A flat protein surface that mixes exposed backbone with hydrophobic side chains poses a double problem: a binder must cover the nonpolar groups while replacing the hydrogen bonds that the backbone would otherwise make with water. The target here, a bacterial dinitrogenase iron-molybdenum cofactor biosynthesis protein, presented such a surface to a nanobody (VHH). All structures were predicted, and every effect on binding was computed from them rather than measured.

Target sequence: MKIAVTYDENQNVFQHFGHTEQFKIYEIENNEIISSKILSSDGEGHSALAQLLENENIDKLICGGIGGCAVNALGQAGIEIFAGISGSADEAVNALLNGTLEQTTSPNCNHHGEGHQHHHGEGHSCGHSCH

Starting nanobody, numbered sequentially rather than by an antibody scheme: DVQLVESGGGLVQAGGSLRLSCAASGFSLSKYVAYWGRQAPGKGREWVSGISRDGDYKYYASSVKGRFTISRDNAKNTLYLQMNNLKPEDTALYYCATSNVALLDYLELAVYWGQGTQVTVSS

Here is the predicted structure of the unmutated complex.
């Protein structure tokens, strides 16, 4: 099983899925982390990021804020999404594996529009239309 | 013909229990994360509980944690919600939904929705 985490320079979950520049990819066997690597993104935007993760055979994604278009794209790639997560990437993966992972931020993209609001998610409108 | 059909709602005294079922047809429930949501009269929709595609990871709103248990039987294409120690504030229309997001009240982003089953908890 492979778990991807949106990953920032401070080893934390990066909060803006569509602007993610790198992922930390964890290889899981027998519910244990057996290896990890950093994967740089090829471009910006939900479609390019979803394709990158699909090419890496990712099963589960841990992220912070995420929009409906990204959710749809990741769903088409067969990726299960764990959104609204903040703090240490390594700790988030361990919590997922232990069944203790909890939402710590609002992942909801529709509270404050598309701007960089530093206390809420930065996602898009909910629905199936994507641009 | 895609459907999600909830059942098992009804009238119950405070402190009582109910078990809800959600039967999927026309698609494979195993392809999706599954949720229970609820809507009380005059209020917005509230996410209640979610479960991963294989059932290994279960998630609860803080208001129901320790009282409600979500489960799924992918072979029967069915989602369940066991509700214990019910309170009057649990009174709502309960519905199931499918999504690709496990930990969130993204009910607006659900792929498929049920019509719901009424749960009424009297004092």
């Amino acid at each position: 099983m492979k778990i991807a985490v949106t990953y920032d320079e401070n080893q934390n979950v990066f909060q803006h899925f569509g602007h993610t520049e790198q992922f930390k990819i964890y290889e899981i066997e027998n519910n244990e982390i057996i290896s990890s690597k950093i994967l740089s993104s090829d471009g910006e935007g939900h479609s390019a990021l979803a394709q990158l993760l699909e090419n890496e055979n990712i099963d589960k994604l841990i992220c912070g804020g995420i929009g409906g278009c990204a959710v749809n794209a990741l769903g088409q790639a067969g990726i299960e999404i764990f959104a609204g997560i903040s703090g240490s990437a390594d700790e988030a993966v361990n919590a997922l594996l232990n069944g203790t992972l909890e939402q710590t931020t609002s992942p909801n993209c529709n509270h404050h529009g598309e701007g960089h609001q530093h206390h809420h998610g930065e996602g898009h409108s909910c629905g199936h239309s994507c641009h | 013909d895609v459907q999600l059909v909830e059942s098992g709602g009804g009238l119950v005294q405070a402190g009582g229990s109910l078990r809800l079922s959600c039967a999927a047809s026309g698609f494979s429930l195993s392809k999706y994360v599954a949720y229970w949501g609820r809507q009380a009269p005059g209020k917005g929709r509230e996410w209640v509980s979610g479960i991963s595609r294989d059932g290994d990871y279960k998630y609860y709103a803080s208001s129901v944690k320790g009282r409600f248990t979500i489960s799924r039987d992918n072979a029967k294409n069915t989602l369940y919600l066991q509700m214990n120690n019910l309170k009057p504030e649990d009174t709502a229309l309960y519905y199931c939904a499918t999504s690709n997001v496990a930990l969130l009240d993204y009910l607006e982003l659900a792929v498929y929705w049920g019509q719901g089953t009424q749960v009424t908890v009297s004092s």

The site centred on the target strand from E80 to A83. In the binder's CDR3, N100 and A102 made backbone hydrogen bonds with target I81, while V101 lay against target V71 and I81. Binder V33 in CDR1 and R53 in CDR2 both met target E80, and binder Y57 reached the target's L96, L97 and G99.

The first variant carried L103D, and its predicted binding moved downward. In the starting design this CDR3 leucine rested on target F82 and L101; with aspartate, the nanobody could not be placed reliably. A plausible reason was the cost of removing water from a carboxylate beside two hydrophobic side chains. The starting design remained the running best.

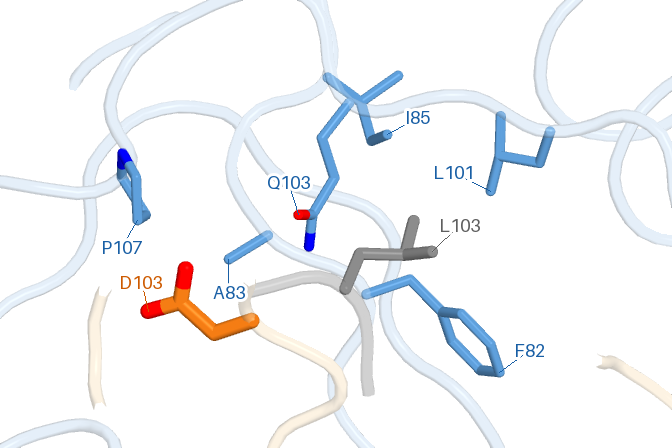
L103D near target F82, A83 and L101, with the old side chain in gray, the new one in orange and target residues in blue. These views use one predicted model apiece and draw its polar contacts as dashes; the text follows the consensus of the predictions, so the two can differ.

The V101T variant's engagement with the target was predicted to fade, and the mutation was dropped. Valine had touched target V71 and I81, whereas threonine yielded no dependable model of the complex. Because the two side chains are nearly alike in shape, the result suggested that a hydroxyl was a poor substitute for a methyl group on this nonpolar patch.

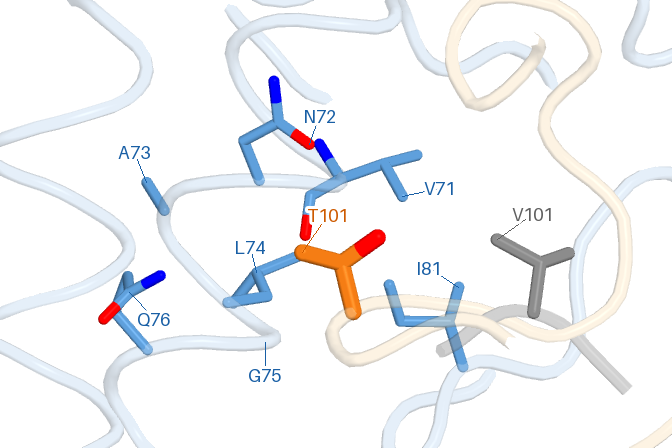
V101T, laid onto the earlier design's pose, with target V71, G75 and I81.

When D56R and L103N were made together, binding was expected to be better. Neither residue at binder position 56 in CDR2 kept a steady contact. Binder N103 gave up leucine's contact with target L101, but stayed on F82 and added a hydrogen bond to the A83 backbone. The pose shifted, bringing binder R53 into a salt bridge with target E80 and binder L109 onto target V71. A neutral amide can donate a hydrogen bond and carries no charge to bury, which may have distinguished it from aspartate, although neither mutation was tested alone. Both entered the running best.

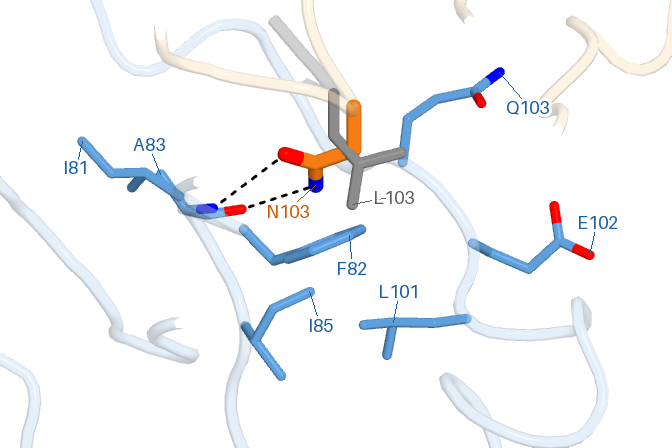
L103N with target F82, A83 and L101.

Y57L left the binder's modelled hold on the target tighter. In the shifted pose, this CDR2 tyrosine had only grazed target L96, while leucine settled against F82 and G99. Binder R53 and Y59 gained hydrogen bonds to the target backbone at I79 and L101, respectively, while losing the E80 salt bridge and the F82 contact. The smaller side chain apparently fitted this surface more readily than the ring, and it was kept.

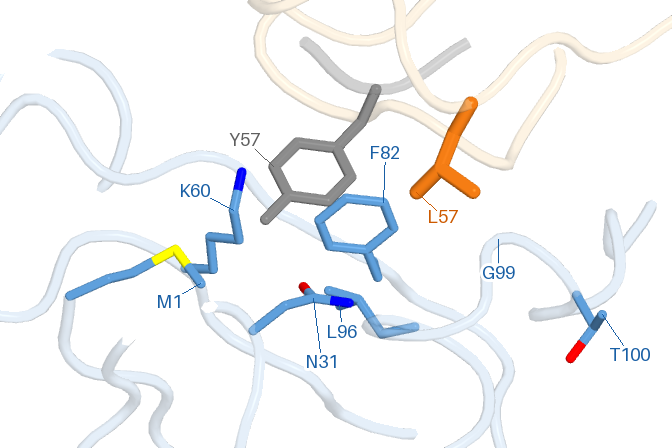
Y57L with target F82, L96 and G99.

Next R53A and Y106L were examined, and predicted binding was diminished. Alanine retained the main-chain hydrogen bond to target E80, but lost arginine's packing there and its bonds to the G78 and I79 backbone. In CDR3, tyrosine had bonded to the backbone of target I66 and leaned on V71, whereas leucine found no lasting partner. Either loss could have been responsible, and both mutations were discarded.

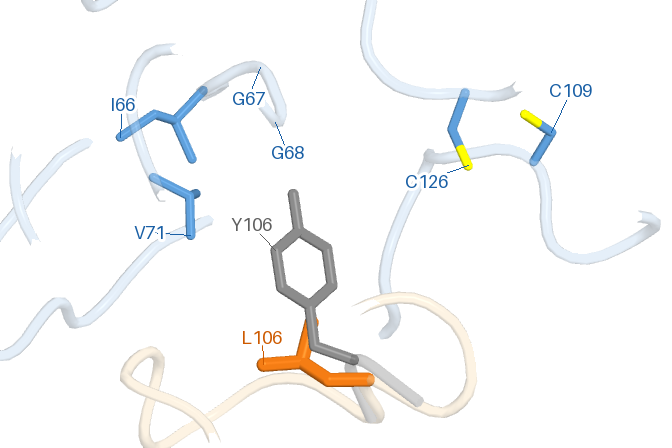
Y106L with target I66, G68 and V71.

For L57S, computed binding moved in neither direction. Serine merely brushed target F82, L96 and G99, so the loss of leucine's packing cost less than the contacts would suggest. Perhaps the earlier gain at this position owed something to removing the tyrosine ring. Leucine stayed in the running best.

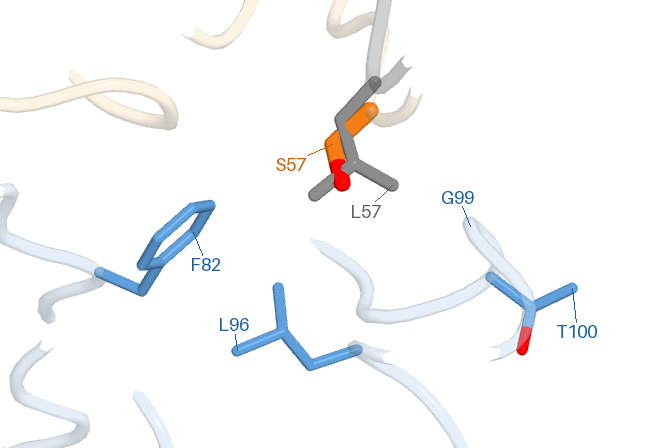
L57S with target F82, L96, G99 and T100.

With K31R and A102L, engagement was predicted to intensify greatly. Binder R31 in CDR1 made only glancing contact with target G78, where lysine had made no steady contact. Binder L102, like alanine, paired with the backbone of target I81 and lay on F82. Elsewhere, binder L57 gained target L96, while binder R53, N103 and L104 lost contacts with target I79, F82 and A83, respectively. Fuller coverage of the F82 ring by leucine was a reasonable explanation, but the two mutations were not separated. The pair was carried forward.

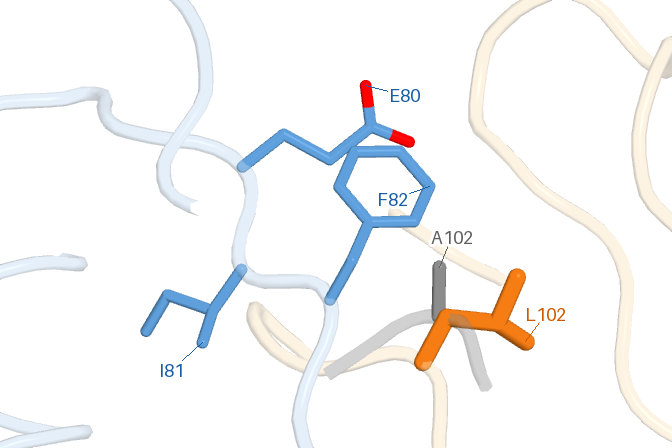
A102L with target E80, I81 and F82.

When R53F and L102F were introduced, binding was expected to be comparable. Binder F53 still lay on target E80 and kept its main-chain bond, though the bond to G78 was gone. Binder F102 preserved the contacts with target I81 and F82. As the pose shifted, binder Y59 left target L101 and Q103, and binder R56 reached target L96, close to the like charge of K60. The two rings were tolerated together but offered no advantage, and were not adopted.

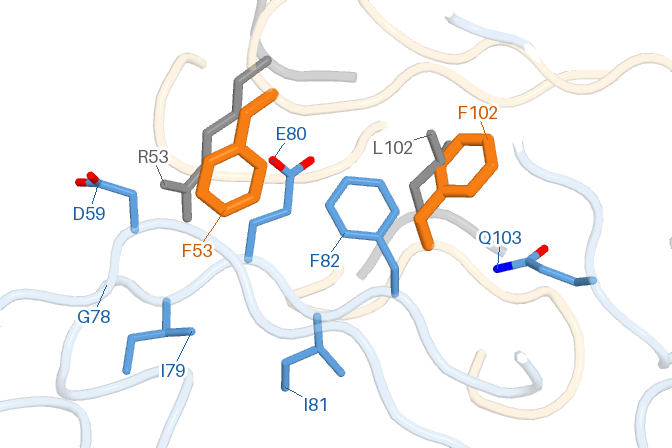
L102F and R53F with target G78, E80, I81 and F82.

R53Y left the predicted hold far looser than in the running best. Arginine had bonded to target G78 and E80, and with tyrosine no trustworthy pose emerged. Ring size alone seemed an insufficient explanation, since phenylalanine had just been tolerated. The added hydroxyl or the absence of the accompanying L102F might have mattered, but the contacts could not settle this. Arginine was retained.

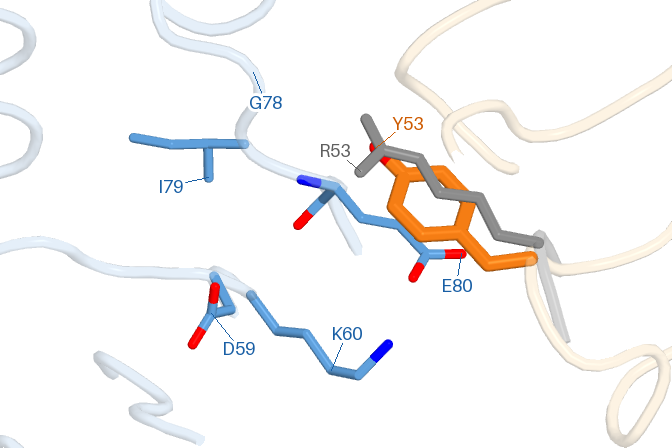
R53Y with target G78, I79 and E80.

The next variant combined L57G and Y106V, and modelled binding was sharply diminished. Leucine had by now spanned target F82, L96, G99, T100 and L101, and glycine held none of them. Valine touched target P107 but could not replace tyrosine's hydrogen bond to the I66 backbone. The pose moved, and despite some new contacts, binder S52 lost target F82 and binder Y59 lost target L101. Lost packing, a more flexible CDR2 and the missing hydroxyl could all have contributed. Neither mutation was kept.

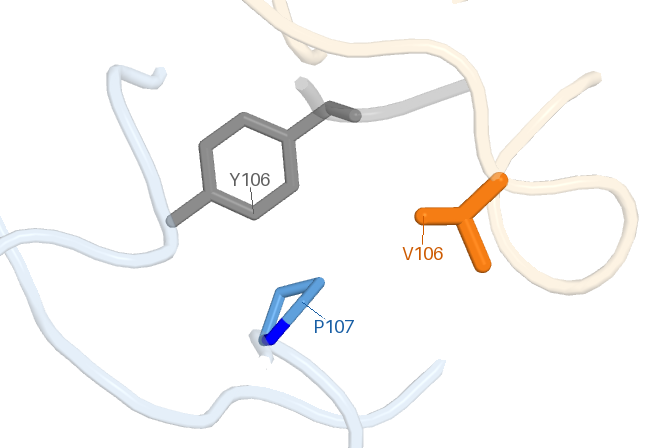
Y106V with target P107, the old binder laid onto the new pose.

For R53G with L109V, the predicted direction was steeply downward. Glycine kept only the main-chain bond to target E80, giving up the packing there and the bond to G78. In CDR3, valine still reached target V71 but no longer G68. Both mutations shortened a contacting side chain, which probably left the site less well covered, and the running best stood.

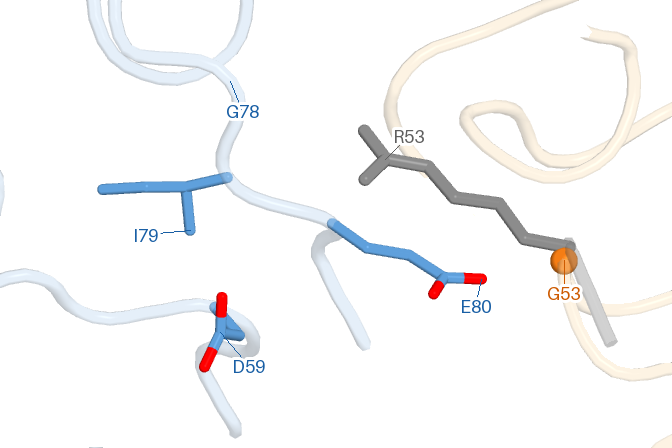
R53G with target G78, I79 and E80.

The L104Q variant was predicted to engage the target more strongly. This CDR3 leucine had touched target Q103 and made a main-chain bond to it, whereas glutamine had no persistent contact; meanwhile binder Y106 regained target V71. The local contacts did not explain the gain, although a polar residue facing solvent may have let the loop settle better. Glutamine joined the running best.

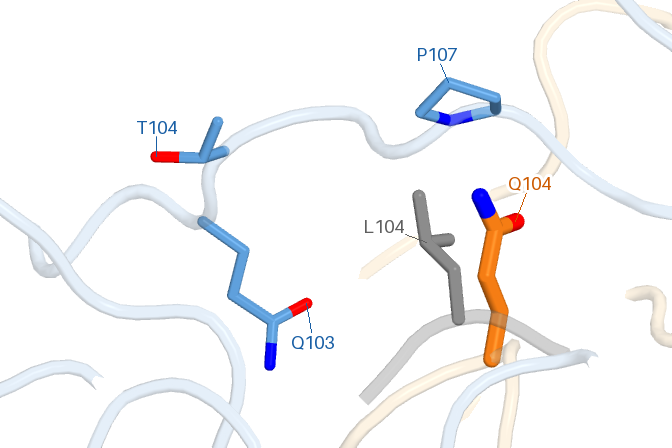
L104Q with target Q103, T104 and P107.

With R53K and N103R in place, binding was expected to be poorer. Lysine reproduced arginine's contacts with target G78 and E80. Binder R103 lay against target A83 and P107 but lacked asparagine's hydrogen bond to the A83 backbone. The pose shifted, adding main-chain bonds at binder L102 and Q104 while drawing binder L57 off target L96 and binder Y106 off target I66 and A83. The contacts pointed toward position 103 without excluding a cost from lysine, and the pair was set aside.

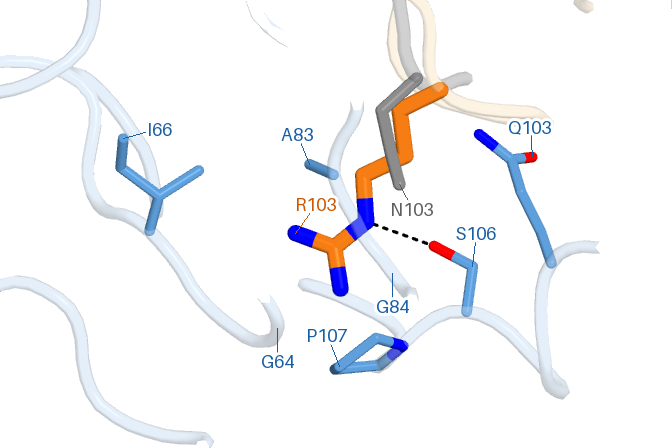
N103R with target A83, Q103 and P107.

V33E left the computed hold much looser, and was rejected. Valine had sat directly against target E80, and the glutamate variant could not be positioned with confidence. Repulsion between two neighbouring carboxylates was the likeliest cause.

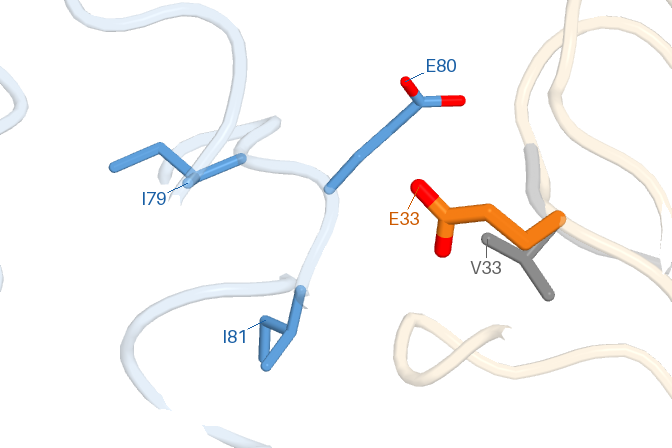
V33E with target I79, E80 and I81.

When V101I was examined, predicted binding was essentially unaffected. Isoleucine kept target V71 and I81 and extended to A83, but binder Y106 lost its own contact with that alanine. The extra carbon seemed to trade one contact for another, and valine remained.

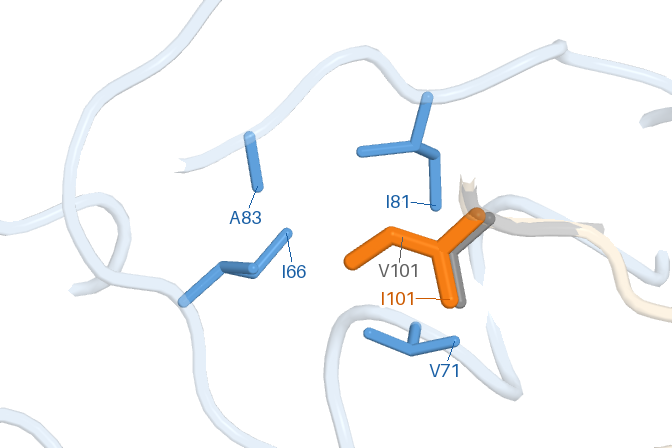
V101I with target I66, V71, I81 and A83.

For V101L, modelled binding moved downward. Leucine reached the same three target residues as isoleucine, but binder Y106 now lost both target V71 and A83. Valine and isoleucine branch at the β-carbon, while leucine carries its branch farther out, where it may have crowded the tyrosine. Valine was again retained.

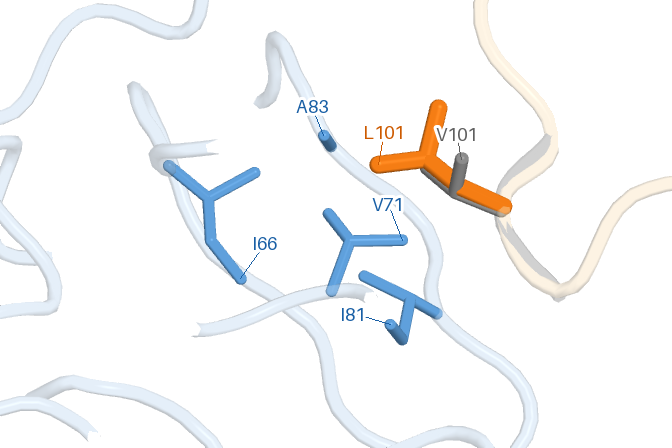
V101L with target I66, V71, I81 and A83.

The R56D variant restored the starting residue, and its engagement was predicted to remain steady. Arginine's hydrogen bonds to target N31 and the L97 backbone disappeared, aspartate scarcely reached target G99, and binder L57 lost target T100. A new salt bridge between binder D54 and target K60 may have compensated. Arginine stayed, though the result suggested that L103N had supplied most of their earlier joint gain.

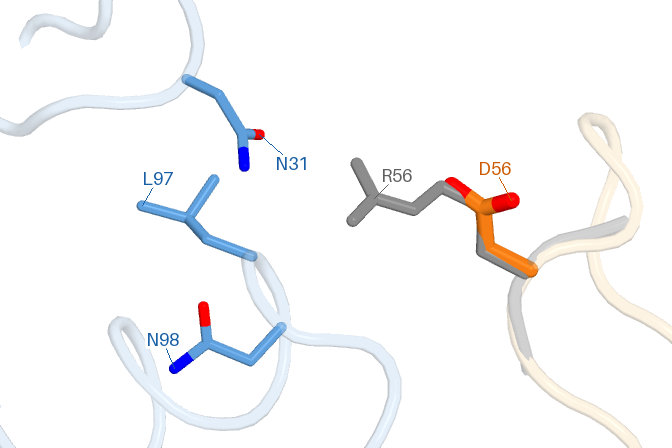
R56D with target N31, L97 and N98.

When R53K was paired with N103M, binding was expected to be poorer. Lysine again matched arginine's contacts, while methionine touched target A83 without bonding to its backbone. Binder D54, L102 and Q104 gained polar contacts, but binder Y106 lost its hydrogen bond to target I66 and its packing on I66 and V71. A long side chain at position 103 may have disturbed that tyrosine, although lysine's share remained unknown. The running best was unchanged.

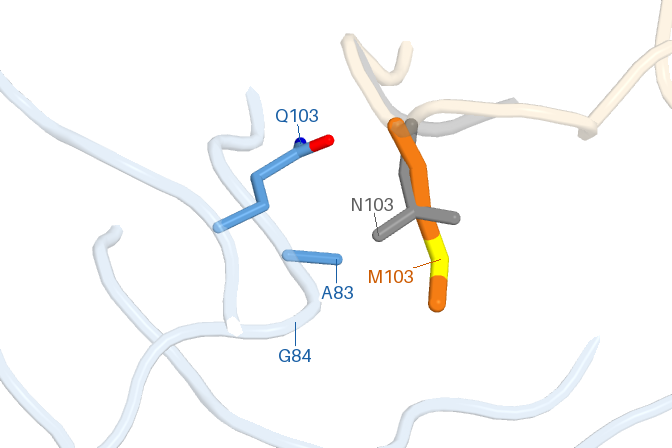
N103M with target A83, G84 and Q103.

The best design overall was therefore the one reached with L104Q. It carried K31R, D56R, Y57L, A102L, L103N and L104Q, had a confidently modelled interface, and was predicted to bind far better than the starting nanobody.

Final sequence: DVQLVESGGGLVQAGGSLRLSCAASGFSLSRYVAYWGRQAPGKGREWVSGISRDGRLKYYASSVKGRFTISRDNAKNTLYLQMNNLKPEDTALYYCATSNVLNQDYLELAVYWGQGTQVTVSS

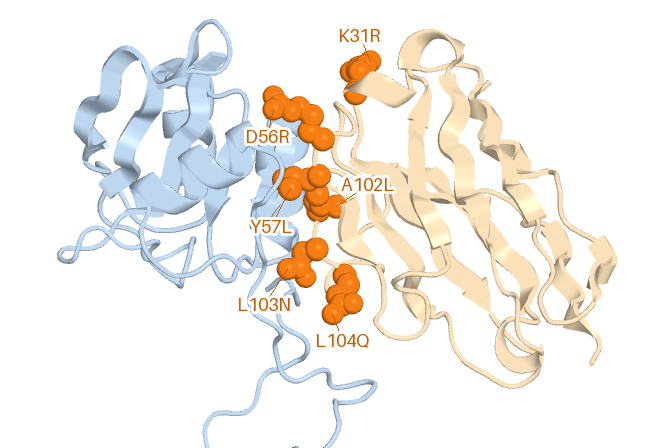
The final complex, with the target in pale blue, the binder in pale orange and side chains that differ from the start as orange spheres.

The predictions favored a binder that paired its CDR3 backbone with target I81, through positions 100 and 102, and surrounded those bonds with closely fitting side chains. Binder position 101 did best with a nonpolar, β-branched residue, valine or isoleucine. The better designs covered target F82 with leucine at binder position 102 and met the backbone of target A83 and I66 with binder N103 and Y106, although the evidence for these three choices came largely from paired mutations. Binder L109 covered target G68 and V71, and glutamine was preferred to leucine at binder position 104.

Outside CDR3, the models favored binder V33 and R53 against target E80. Leucine or serine served at binder position 57, where tyrosine did less well, and position 56 accepted either charge. They disfavored acidic residues at binder positions 33 and 103, threonine or leucine at 101, and tyrosine at 53, as well as paired changes that shortened the side chains at 53, 57, 106 or 109 to small or aliphatic ones, or that combined lysine at 53 with a long residue at 103.